# Reading a helical target through one exposed phenylalanine

What should an antibody do with a phenylalanine that stands out on a helix, with a lysine as its neighbour and glutamates a short way off? That aromatic ring is the landmark of this site. The target is a Nif11 domain-containing protein from Desulfobacter, and the binder is an antibody Fv with a heavy and a light chain.

The structures here are models, and each verdict comes from predicted interface scores, not from affinities measured at the bench.

Target sequence: MTIQNAINFIRQAQHDNDFRSKLVKADTSQIRQEILDQNDLIFTPEEFEEAYSLTLFKCQHQENADALMAFRMWWIMLYRSPDSGVTSP

Starting antibody, heavy then light: VH: QVQLVESGGGVVQPGRSLRLSCAASGFTFSKYIMHWVRQAPGKGLEWVALIFWSGKNKYYADSVKGRFTISRDNSKNTVYLQVNTLRAEDTALYYCARFRPPYPGQTGFAMAYWGQGTLVTVSS VL: QSVLTQPPSVSAAPGQMVTISCSGSSSNKDLRPVSWYQHLPGTAPKLLIYDNNKRPSGIPDRFSGSKSGTSVTLGITGLQTGDEADYYCGTKDPKKDQYVFGGGTKLTVL

Predicted structure:
């Protein structure tokens, strides 16, 4: 179930510029998690990596595989970004 | 150092079953896709199955679908192949192999490390 | 039908160069990344090349890979008698959730 949420996240965020913009504009990891929670996209980093590898394995065309790899790099860089300010949950 | 050691092969009659095991060491087993590959006498390599690190996502060659089941126990660093309804053409040396490249940016599913294999002979 | 096609055998003398082809079948223009495996009798297969042209650590640079369209080539220069082996290409099947190998190529070093 939670691997499926990561699959759904990849599908949505890869092709939805507005959704990606909301995730980038989040000041803290807690705010990003809340955005994901509101969209029923709860997953762990380990579940994301399996979902990524599974999605990659299912690609038929190399250009889609390359785009997916670029998307993973974007998400990892965003996920690992330091919080930009002090916020309380 | 990475080691993969297969076991559980033997001589069996058609229609019977075996459970093959592959014990892994020298790496964090729970982070890797694992494969089974076989080679029949006088034939080339044939990919059989793979399993993702959660154990939930599994894929099979057409030749073994419905008869073989791949599984893993991450607490024991072991991947399994349950081989059911064996046929003469399943006679082969069965290898365990590991994929997960050490570097991001790879889009292929290459098998970097292999065991020495376990022999299954199906004969009446 | 085989997804990957290899010649059944190739041969060359020590010190020479040989190439081994691996071609995708049919109309699939997006052959996924190809790996090459060396299989010496009595040993485990060994990864030589991954992602078409990349060498794992410990593989000498006389082994090389290249890709053109649906065809991938393994090149071996400075042939040695120890290079006599079976060579397999492998890739993710472009249409199925499966991995596949080519039929293999026997290299004889005369």
């Amino acid at each position: 179930m939670t691997i499926q949420n990561a699959i759904n996240f990849i599908r949505q965020a890869q092709h939805d510029n507005d959704f990606r913009s909301k995730l980038v504009k989040a000041d803290t990891s807690q705010i990003r998690q809340e955005i994901l929670d509101q969209n029923d996209l709860i997953f762990t980093p380990e579940e994301f990596e399996e979902a990524y590898s599974l999605t990659l394995f299912k690609c038929q065309h190399q250009e889609n595989a390359d785009a997916l790899m670029a998307f993973r790099m974007w998400w990892i860089m965003l996920y690992r970004s330091p919080d930009s300010g002090v916020t309380s949950p | 150092q990475v080691q993969l050691v297969e076991s559980g092969g033997g001589v069996v009659q058609p229609g019977r079953s075996l459970r093959l095991s592959c014990a892994a060491s020298g790496f964090t087993f729970s982070k890797y896709i694992m494969h089974w590959v076989r080679q029949a006498p006088g034939k080339g390599l044939e990919w059989v199955a793979l399993i993702f690190w959660s154990g939930k996502n599994k894929y099979y060659a057409d030749s073994v679908k419905g008869r073989f089941t791949i599984s893993r126990d991450n607490s024991k660093n072991t991947v399994y192949l349950q081989v059911n309804t064996l046929r003469a053409e399943d006679t082969a040396l069965y290898y365990c192999a590991r994929f997960r490249p050490p570097y991001p940016g790879q889009t292929g599913f290459a098998m970097a490390y292999w065991g020495q294999g376990t022999l299954v002979t199906v004969s009446s | 039908q085989s997804v990957l096609t290899q010649p059944p055998s190739v041969s060359a003398a020590p010190g020479q160069m040989v190439t081994i082809s691996c071609s995708g079948s049919s109309s699939n223009k997006d052959l996924r990344p190809v790996s090459w495996y060396q299989h010496l009798p009595g040993t485990a297969p060994k990864l030589l090349i991954y992602d078409n042209n990349k060498r794992p650590s410990g593989i000498p640079d006389r082994f090389s890979g290249s890709k053109s369209g649906t065809s991938v080539t393994l090149g071996i220069t400075g042939l040695q008698t120890g290079d006599e082996a079976d060579y397999y290409c492998g890739t993710k099947d472009p249409k199925k959730d499966q991995y596949v190998f080519g039929g293999g190529t026997k290299l004889t070093v005369l």

Numbering runs sequentially along each chain. The landmark is target Phe57. In the starting model, heavy Leu50, Phe52, Tyr59 and Phe109 pack against it, as do light Lys92 and Asp97. Heavy CDR-H2 also reaches target Glu50, while light CDR-L1 sits near target Gln62. Each candidate below changes the working design, meaning the best one so far.

## The glutamate side and the lysine beside the ring

What happens if two neighbouring CDR-H2 aromatics become small and polar: heavy phenylalanine 52 to asparagine and heavy tryptophan 53 to asparagine?

Result: computed binding goes down sharply, and the working design stays as it was. Phe52 packed on target Glu50, Ser53, Leu54 and Phe57; Asn52 hydrogen-bonds to Glu50 and keeps only Leu54 as a packing partner. Trp53 covered Glu49, Glu50 and Ser53, and Asn53 keeps just Glu50. The smaller pair probably leaves too much surface uncovered, though the two substitutions are not tested apart.

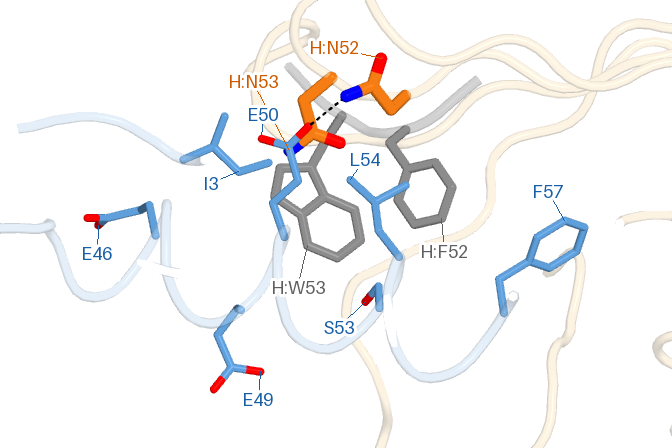
Heavy Phe52 to asparagine and Trp53 to asparagine, with the old side chains gray, the new ones orange and target residues including Glu49, Glu50, Ser53, Leu54 and Phe57 blue. Only one of the repeated predictions is pictured each time, with dashes for its possible hydrogen bonds; some don't hold up in repeat predictions, and the text doesn't count them.

Does one extra carbon matter in CDR-L3, where light aspartate 97 goes to glutamate?

Result: predicted affinity stays about level, so the substitution is not carried forward. Asp97 packed on target Phe57 and formed a salt bridge with Lys58. Glu97 packs on both residues, but the model no longer shows the salt bridge. The surviving contact with Phe57 may be why so little changes.

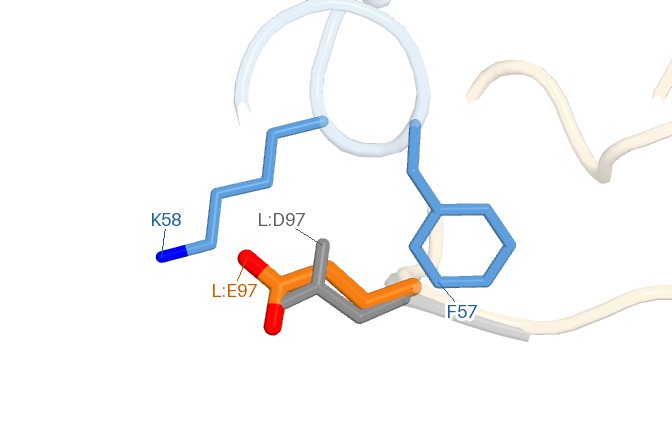
Light Asp97 to glutamate, beside target Phe57 and Lys58.

How does CDR-H2 respond to heavy serine 54 to proline together with heavy tyrosine 59 to histidine?

Result: this candidate is expected to be a much weaker binder, and the working design is kept. Ser54 hydrogen-bonded to target Glu50 through both backbone and side chain; Pro54 packs on Ile3 instead. Tyr59 packed on Leu54, Phe57 and Lys58 and hydrogen-bonded to Lys58, whereas His59 only grazes Phe57 and Lys58. Proline's side chain has no polar group to replace serine's, a likely part of the loss, but the pair cannot be separated.

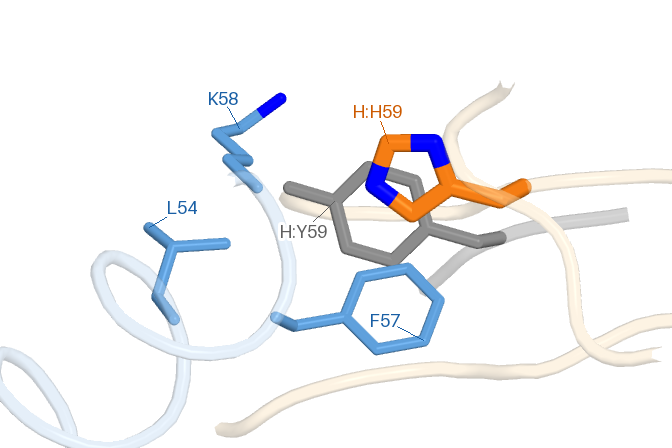
Heavy Tyr59 to histidine, near target Leu54, Phe57 and Lys58.

What if heavy phenylalanine 99, in CDR-H3, goes to glutamine while light aspartate 97 goes to isoleucine?

Result: predicted affinity increases, and both substitutions enter the working design. Phe99 had no steady contact, and Gln99 only brushes target Phe57. Ile97 gives up the salt bridge but packs on Phe57 and Lys58. Elsewhere, the backbone of heavy Pro102 gains a hydrogen bond to Arg72, while heavy Tyr59 loses its hydrogen bond to Lys58. Isoleucine's hydrophobic fit against Phe57 may offset the missing charge pair, but neither substitution can claim the gain alone.

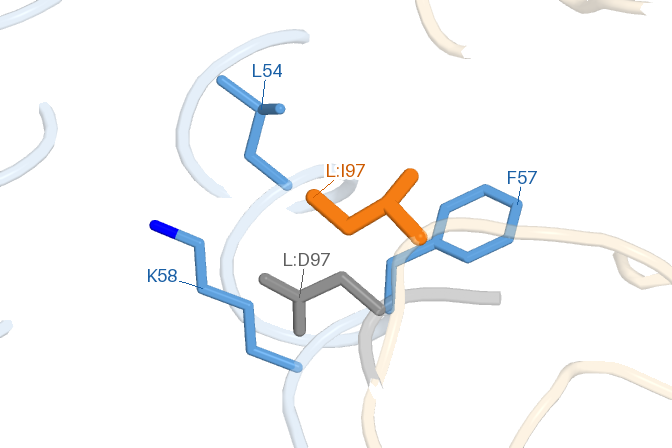
Light Asp97 to isoleucine, near target Leu54, Phe57 and Lys58.

## The ring's other neighbours and the light-chain loops

Can polar groups serve on both chains at once, with heavy phenylalanine 109 to asparagine in CDR-H3 and light leucine 31 to lysine in CDR-L1?

Result: computed binding falls a long way, and neither substitution is kept. Phe109 packed on target Leu56 and Phe57. Leu31 packed on Cys59, His61, Gln62 and Ala65, with a backbone-to-backbone hydrogen bond to Gln60. The model cannot place either new side chain reliably, so their contacts cannot be read. Polar asparagine is probably a poor stand-in for phenylalanine here, though lysine 31 may share the blame.

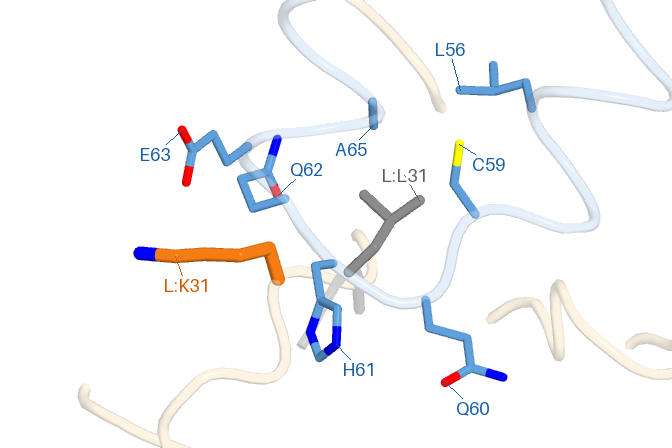
Light Leu31 to lysine, laid onto the earlier design's pose, near target Cys59, Gln60, His61, Gln62 and Ala65.

And if heavy phenylalanine 109 to asparagine is paired instead with light isoleucine 97 to tyrosine?

Result: again predicted affinity is far lower, and the working design stands. Asn109 makes no lasting contact where Phe109 had covered target Leu56 and Phe57. Tyr97, by contrast, still packs on Phe57 and Lys58, as Ile97 did. That makes the change at 109 the likelier culprit, without proving it.

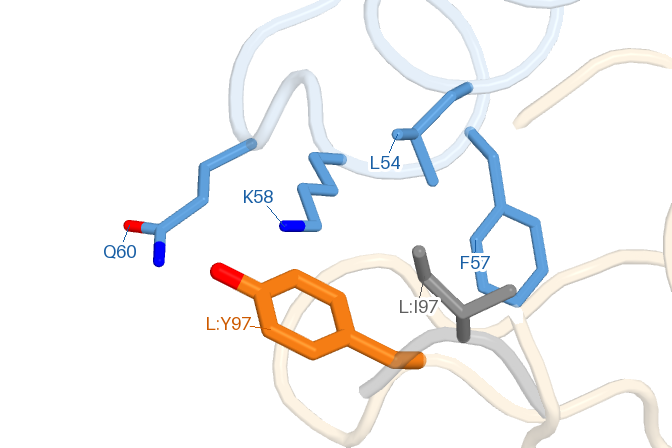
Light Ile97 to tyrosine, near target Leu54, Phe57, Lys58 and Gln60.

What does an aromatic ring do at the edge of CDR-L1, with light aspartate 30 to tyrosine?

Result: the candidate is expected to be a much weaker binder, and Asp30 remains. Yet Asp30 made only light contact with target Gln60, His61 and Gln62, and Tyr30 still grazes Gln60 and Gln62. Some packing by heavy Pro102 and Pro104 disappears, while light Arg32 gains side-chain hydrogen bonds to the backbone of Leu56 and Cys59. These mixed changes do not explain so large a drop.

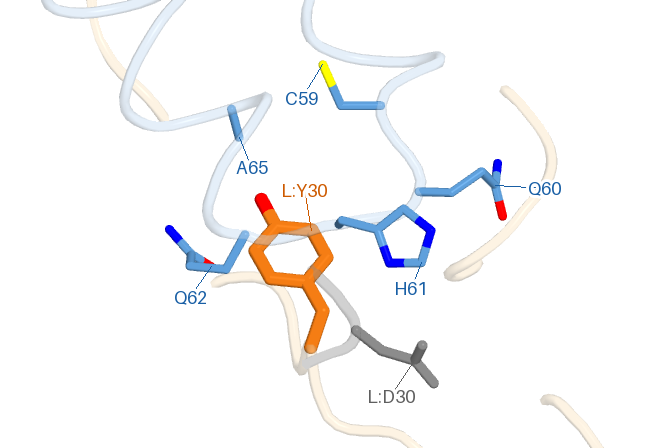
Light Asp30 to tyrosine, near target Cys59, Gln60, His61, Gln62 and Ala65.

Next door to position 97, what does light glutamine 98 to methionine do in CDR-L3?

Result: there is next to no change in computed binding, and Gln98 stays. Both side chains merely skim target Phe57. With so little contact to begin with, a modest effect is unsurprising.

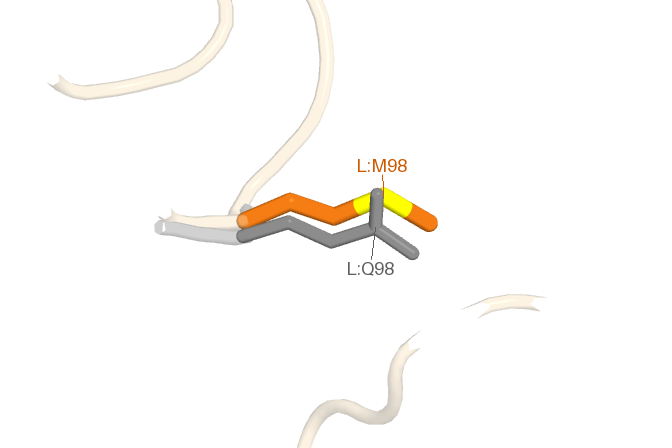
Light Gln98 to methionine, with no target residue close enough to be drawn.

## CDR-H3 and the core around the ring

What if the CDR-H3 loop swaps a rigid residue for a more flexible one, heavy proline 102 to leucine?

Result: computed binding goes up, and Leu102 joins the working design. Pro102 packed on target Tyr52; Leu102 packs on Ser53 and Leu56 and keeps the backbone hydrogen bond to Arg72. Nearby, heavy Thr107 gains packing on Leu56 and Ala65 and a hydrogen bond to Gln62, although heavy Phe52 loses its contact with Phe57. Leucine's hydrophobic side chain probably suits Leu56.

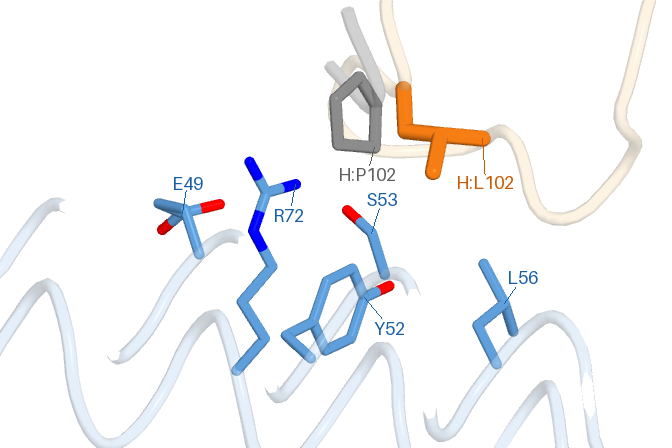
Heavy Pro102 to leucine, near target Glu49, Tyr52, Ser53, Leu56 and Arg72.

Is there room in CDR-H2 for two larger side chains, heavy leucine 50 to phenylalanine and heavy serine 54 to asparagine?

Result: predicted affinity decreases by a large margin, so both are dropped. Leu50 packed on target Phe57, and Ser54 held Glu50 through backbone and side-chain hydrogen bonds. Neither replacement settles into a position the model trusts. Added bulk may disturb the fit, but the contacts cannot say which substitution costs more.

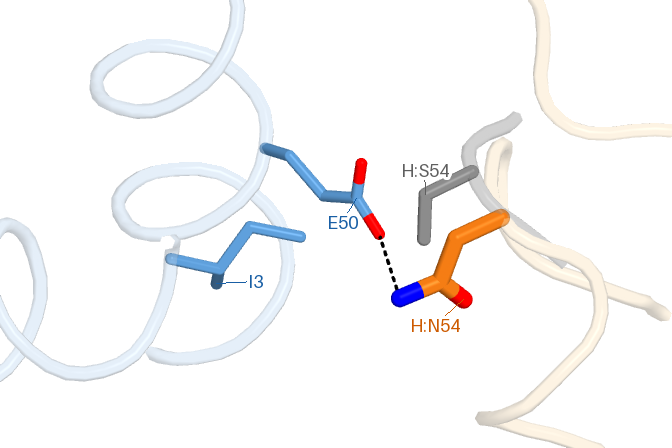
Heavy Ser54 to asparagine, near target Ile3 and Glu50.

What follows from a charge beneath the ring and a bigger aromatic beside it: heavy leucine 50 to lysine and heavy phenylalanine 109 to tryptophan?

Result: this is another candidate with far lower predicted affinity, and the working design is unchanged. Lys50 only skims target Phe57, where Leu50 packed. Trp109 retains packing on Leu56 and Phe57, yet the whole antibody shifts on the target, and heavy Pro104 loses Met73. A charged lysine is a plausible misfit against the ring, but the shift and the pairing leave this open.

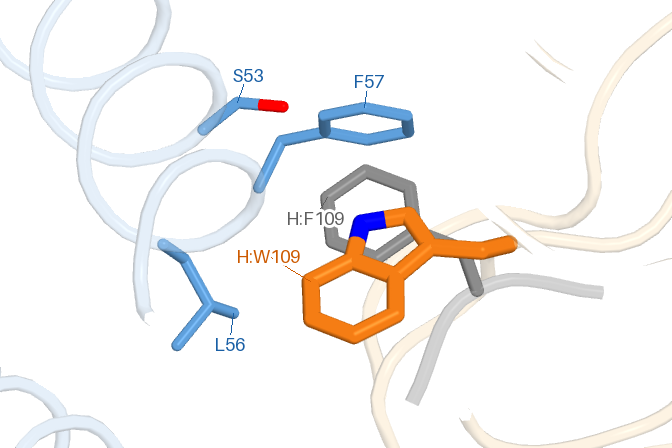
Heavy Phe109 to tryptophan, near target Ser53, Leu56 and Phe57.

What does position 109 show by itself, with heavy phenylalanine 109 to arginine?

Result: computed binding drops heavily, and Phe109 stays. It had packed on target Leu56 and Phe57, while Arg109 has no dependable modelled position. With no other substitution present, the loss belongs to this one. Arginine's charge probably sits poorly against such a hydrophobic patch.

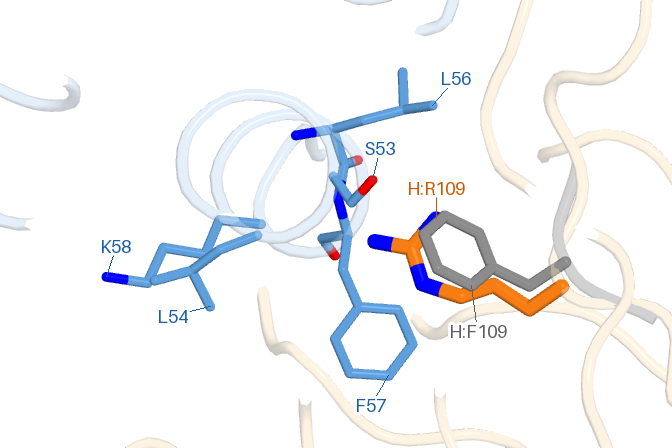
Heavy Phe109 to arginine, laid onto the earlier design's pose, near target Ser53, Leu54, Leu56, Phe57 and Lys58.

## Charge, polarity and the rim

Can the rim be more polar, with heavy tryptophan 53 to glutamine and light isoleucine 97 to aspartate?

Result: the candidate is expected to be a stronger binder, and both substitutions are carried forward. Trp53 packed on target Glu49, Glu50 and Ser53 and hydrogen-bonded to Glu50; Gln53 packs on Glu50 alone. Asp97 matches Ile97's packing on Phe57 and Lys58 and adds a salt bridge with Lys58. Heavy Phe52 and Tyr59 also regain Phe57. Opposite charges at light 97 and Lys58 may help, though the gain belongs to the pair.

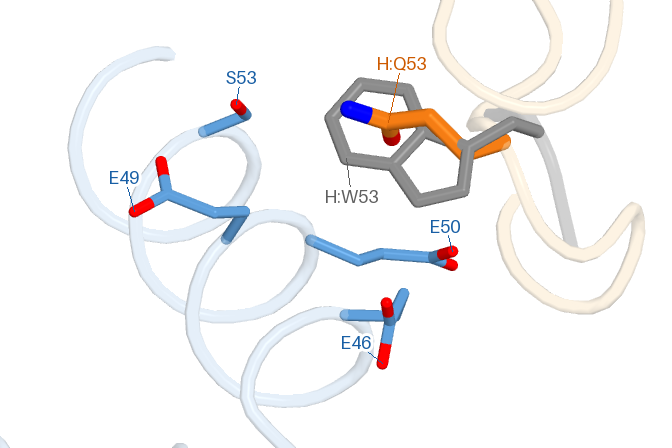
Heavy Trp53 to glutamine, near target Glu46, Glu49, Glu50 and Ser53.

How much does CDR-L1 care about light leucine 31 to tryptophan with light proline 33 to asparagine?

Result: predicted affinity is about the same, and the working design keeps Leu31 and Pro33. Leu31 had only a glancing contact with target Gln62, and Trp31 has no steady one. Pro33 packed on Gln62; Asn33 hydrogen-bonds to it. One polar contact in place of packing may roughly balance out.

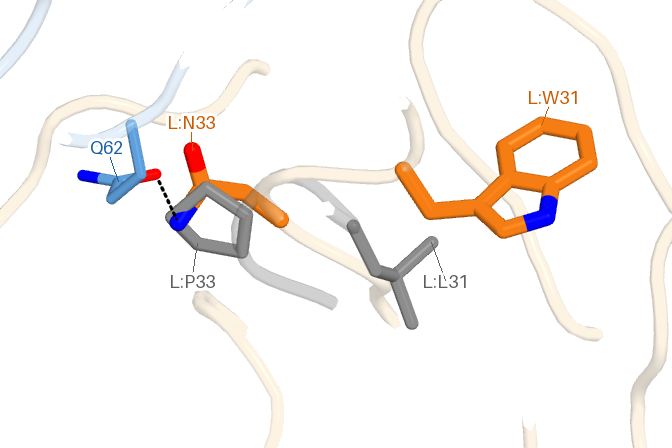
Light Leu31 to tryptophan and Pro33 to asparagine, near target Gln62.

Is the charge at light position 97 essential, or will light aspartate 97 to serine do?

Result: computed binding barely moves, and Asp97 is retained. The salt bridge and packing with target Lys58 vanish, but Ser97 still packs on Phe57. That remaining contact may count for more than the charge.

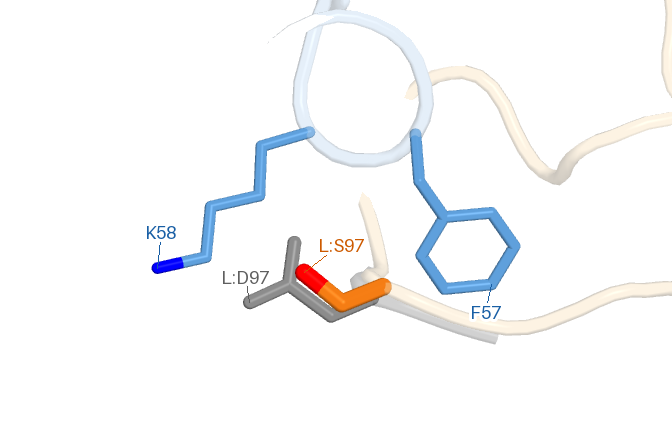
Light Asp97 to serine, near target Phe57 and Lys58.

The best design therefore carries heavy Gln53, Gln99 and Leu102, with light position 97 back at its original aspartate. It is predicted to bind far more strongly than the starting antibody.

Final design, heavy then light: VH: QVQLVESGGGVVQPGRSLRLSCAASGFTFSKYIMHWVRQAPGKGLEWVALIFQSGKNKYYADSVKGRFTISRDNSKNTVYLQVNTLRAEDTALYYCARQRPLYPGQTGFAMAYWGQGTLVTVSS VL: QSVLTQPPSVSAAPGQMVTISCSGSSSNKDLRPVSWYQHLPGTAPKLLIYDNNKRPSGIPDRFSGSKSGTSVTLGITGLQTGDEADYYCGTKDPKKDQYVFGGGTKLTVL

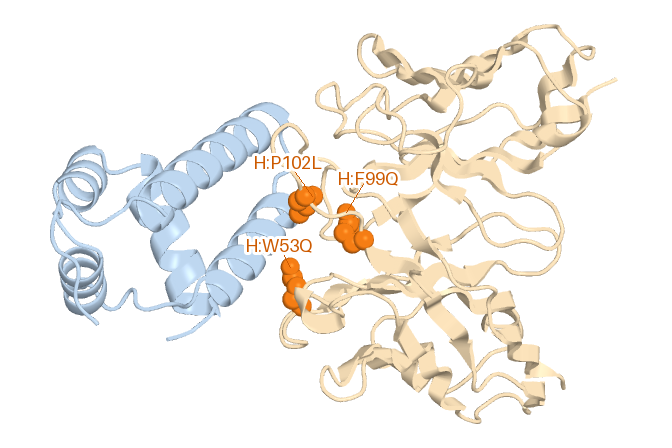
The whole final complex, target pale blue and binder pale orange, with the side chains that differ from the start as orange spheres.

## What this target wants from a binder

The predictions favor a hydrophobic grip on target Leu56 and Phe57. Heavy Phe109 is the clearest anchor: arginine alone is costly there, and asparagine and tryptophan appear only in candidates that fall far behind. Heavy Leu102 adds useful hydrophobic contact, a gain seen in isolation.

In CDR-H2, the predictions favor keeping Leu50, Phe52, Ser54 and Tyr59, which together cover Phe57 and hold Glu50 and Lys58. Every replacement tried there came with a partner, so their separate weights are uncertain. Position 53 accepts glutamine in an improved pair; asparagine appears only in a poor one.

Light position 97 should touch Phe57. Aspartate adds a charge match to Lys58, but glutamate and serine are predicted to do about as well. In CDR-L1, avoid tyrosine at 30, even though the contacts do not show why. Positions 31 and 33 tolerate tryptophan and asparagine together, while lysine at 31 remains suspect but unproven.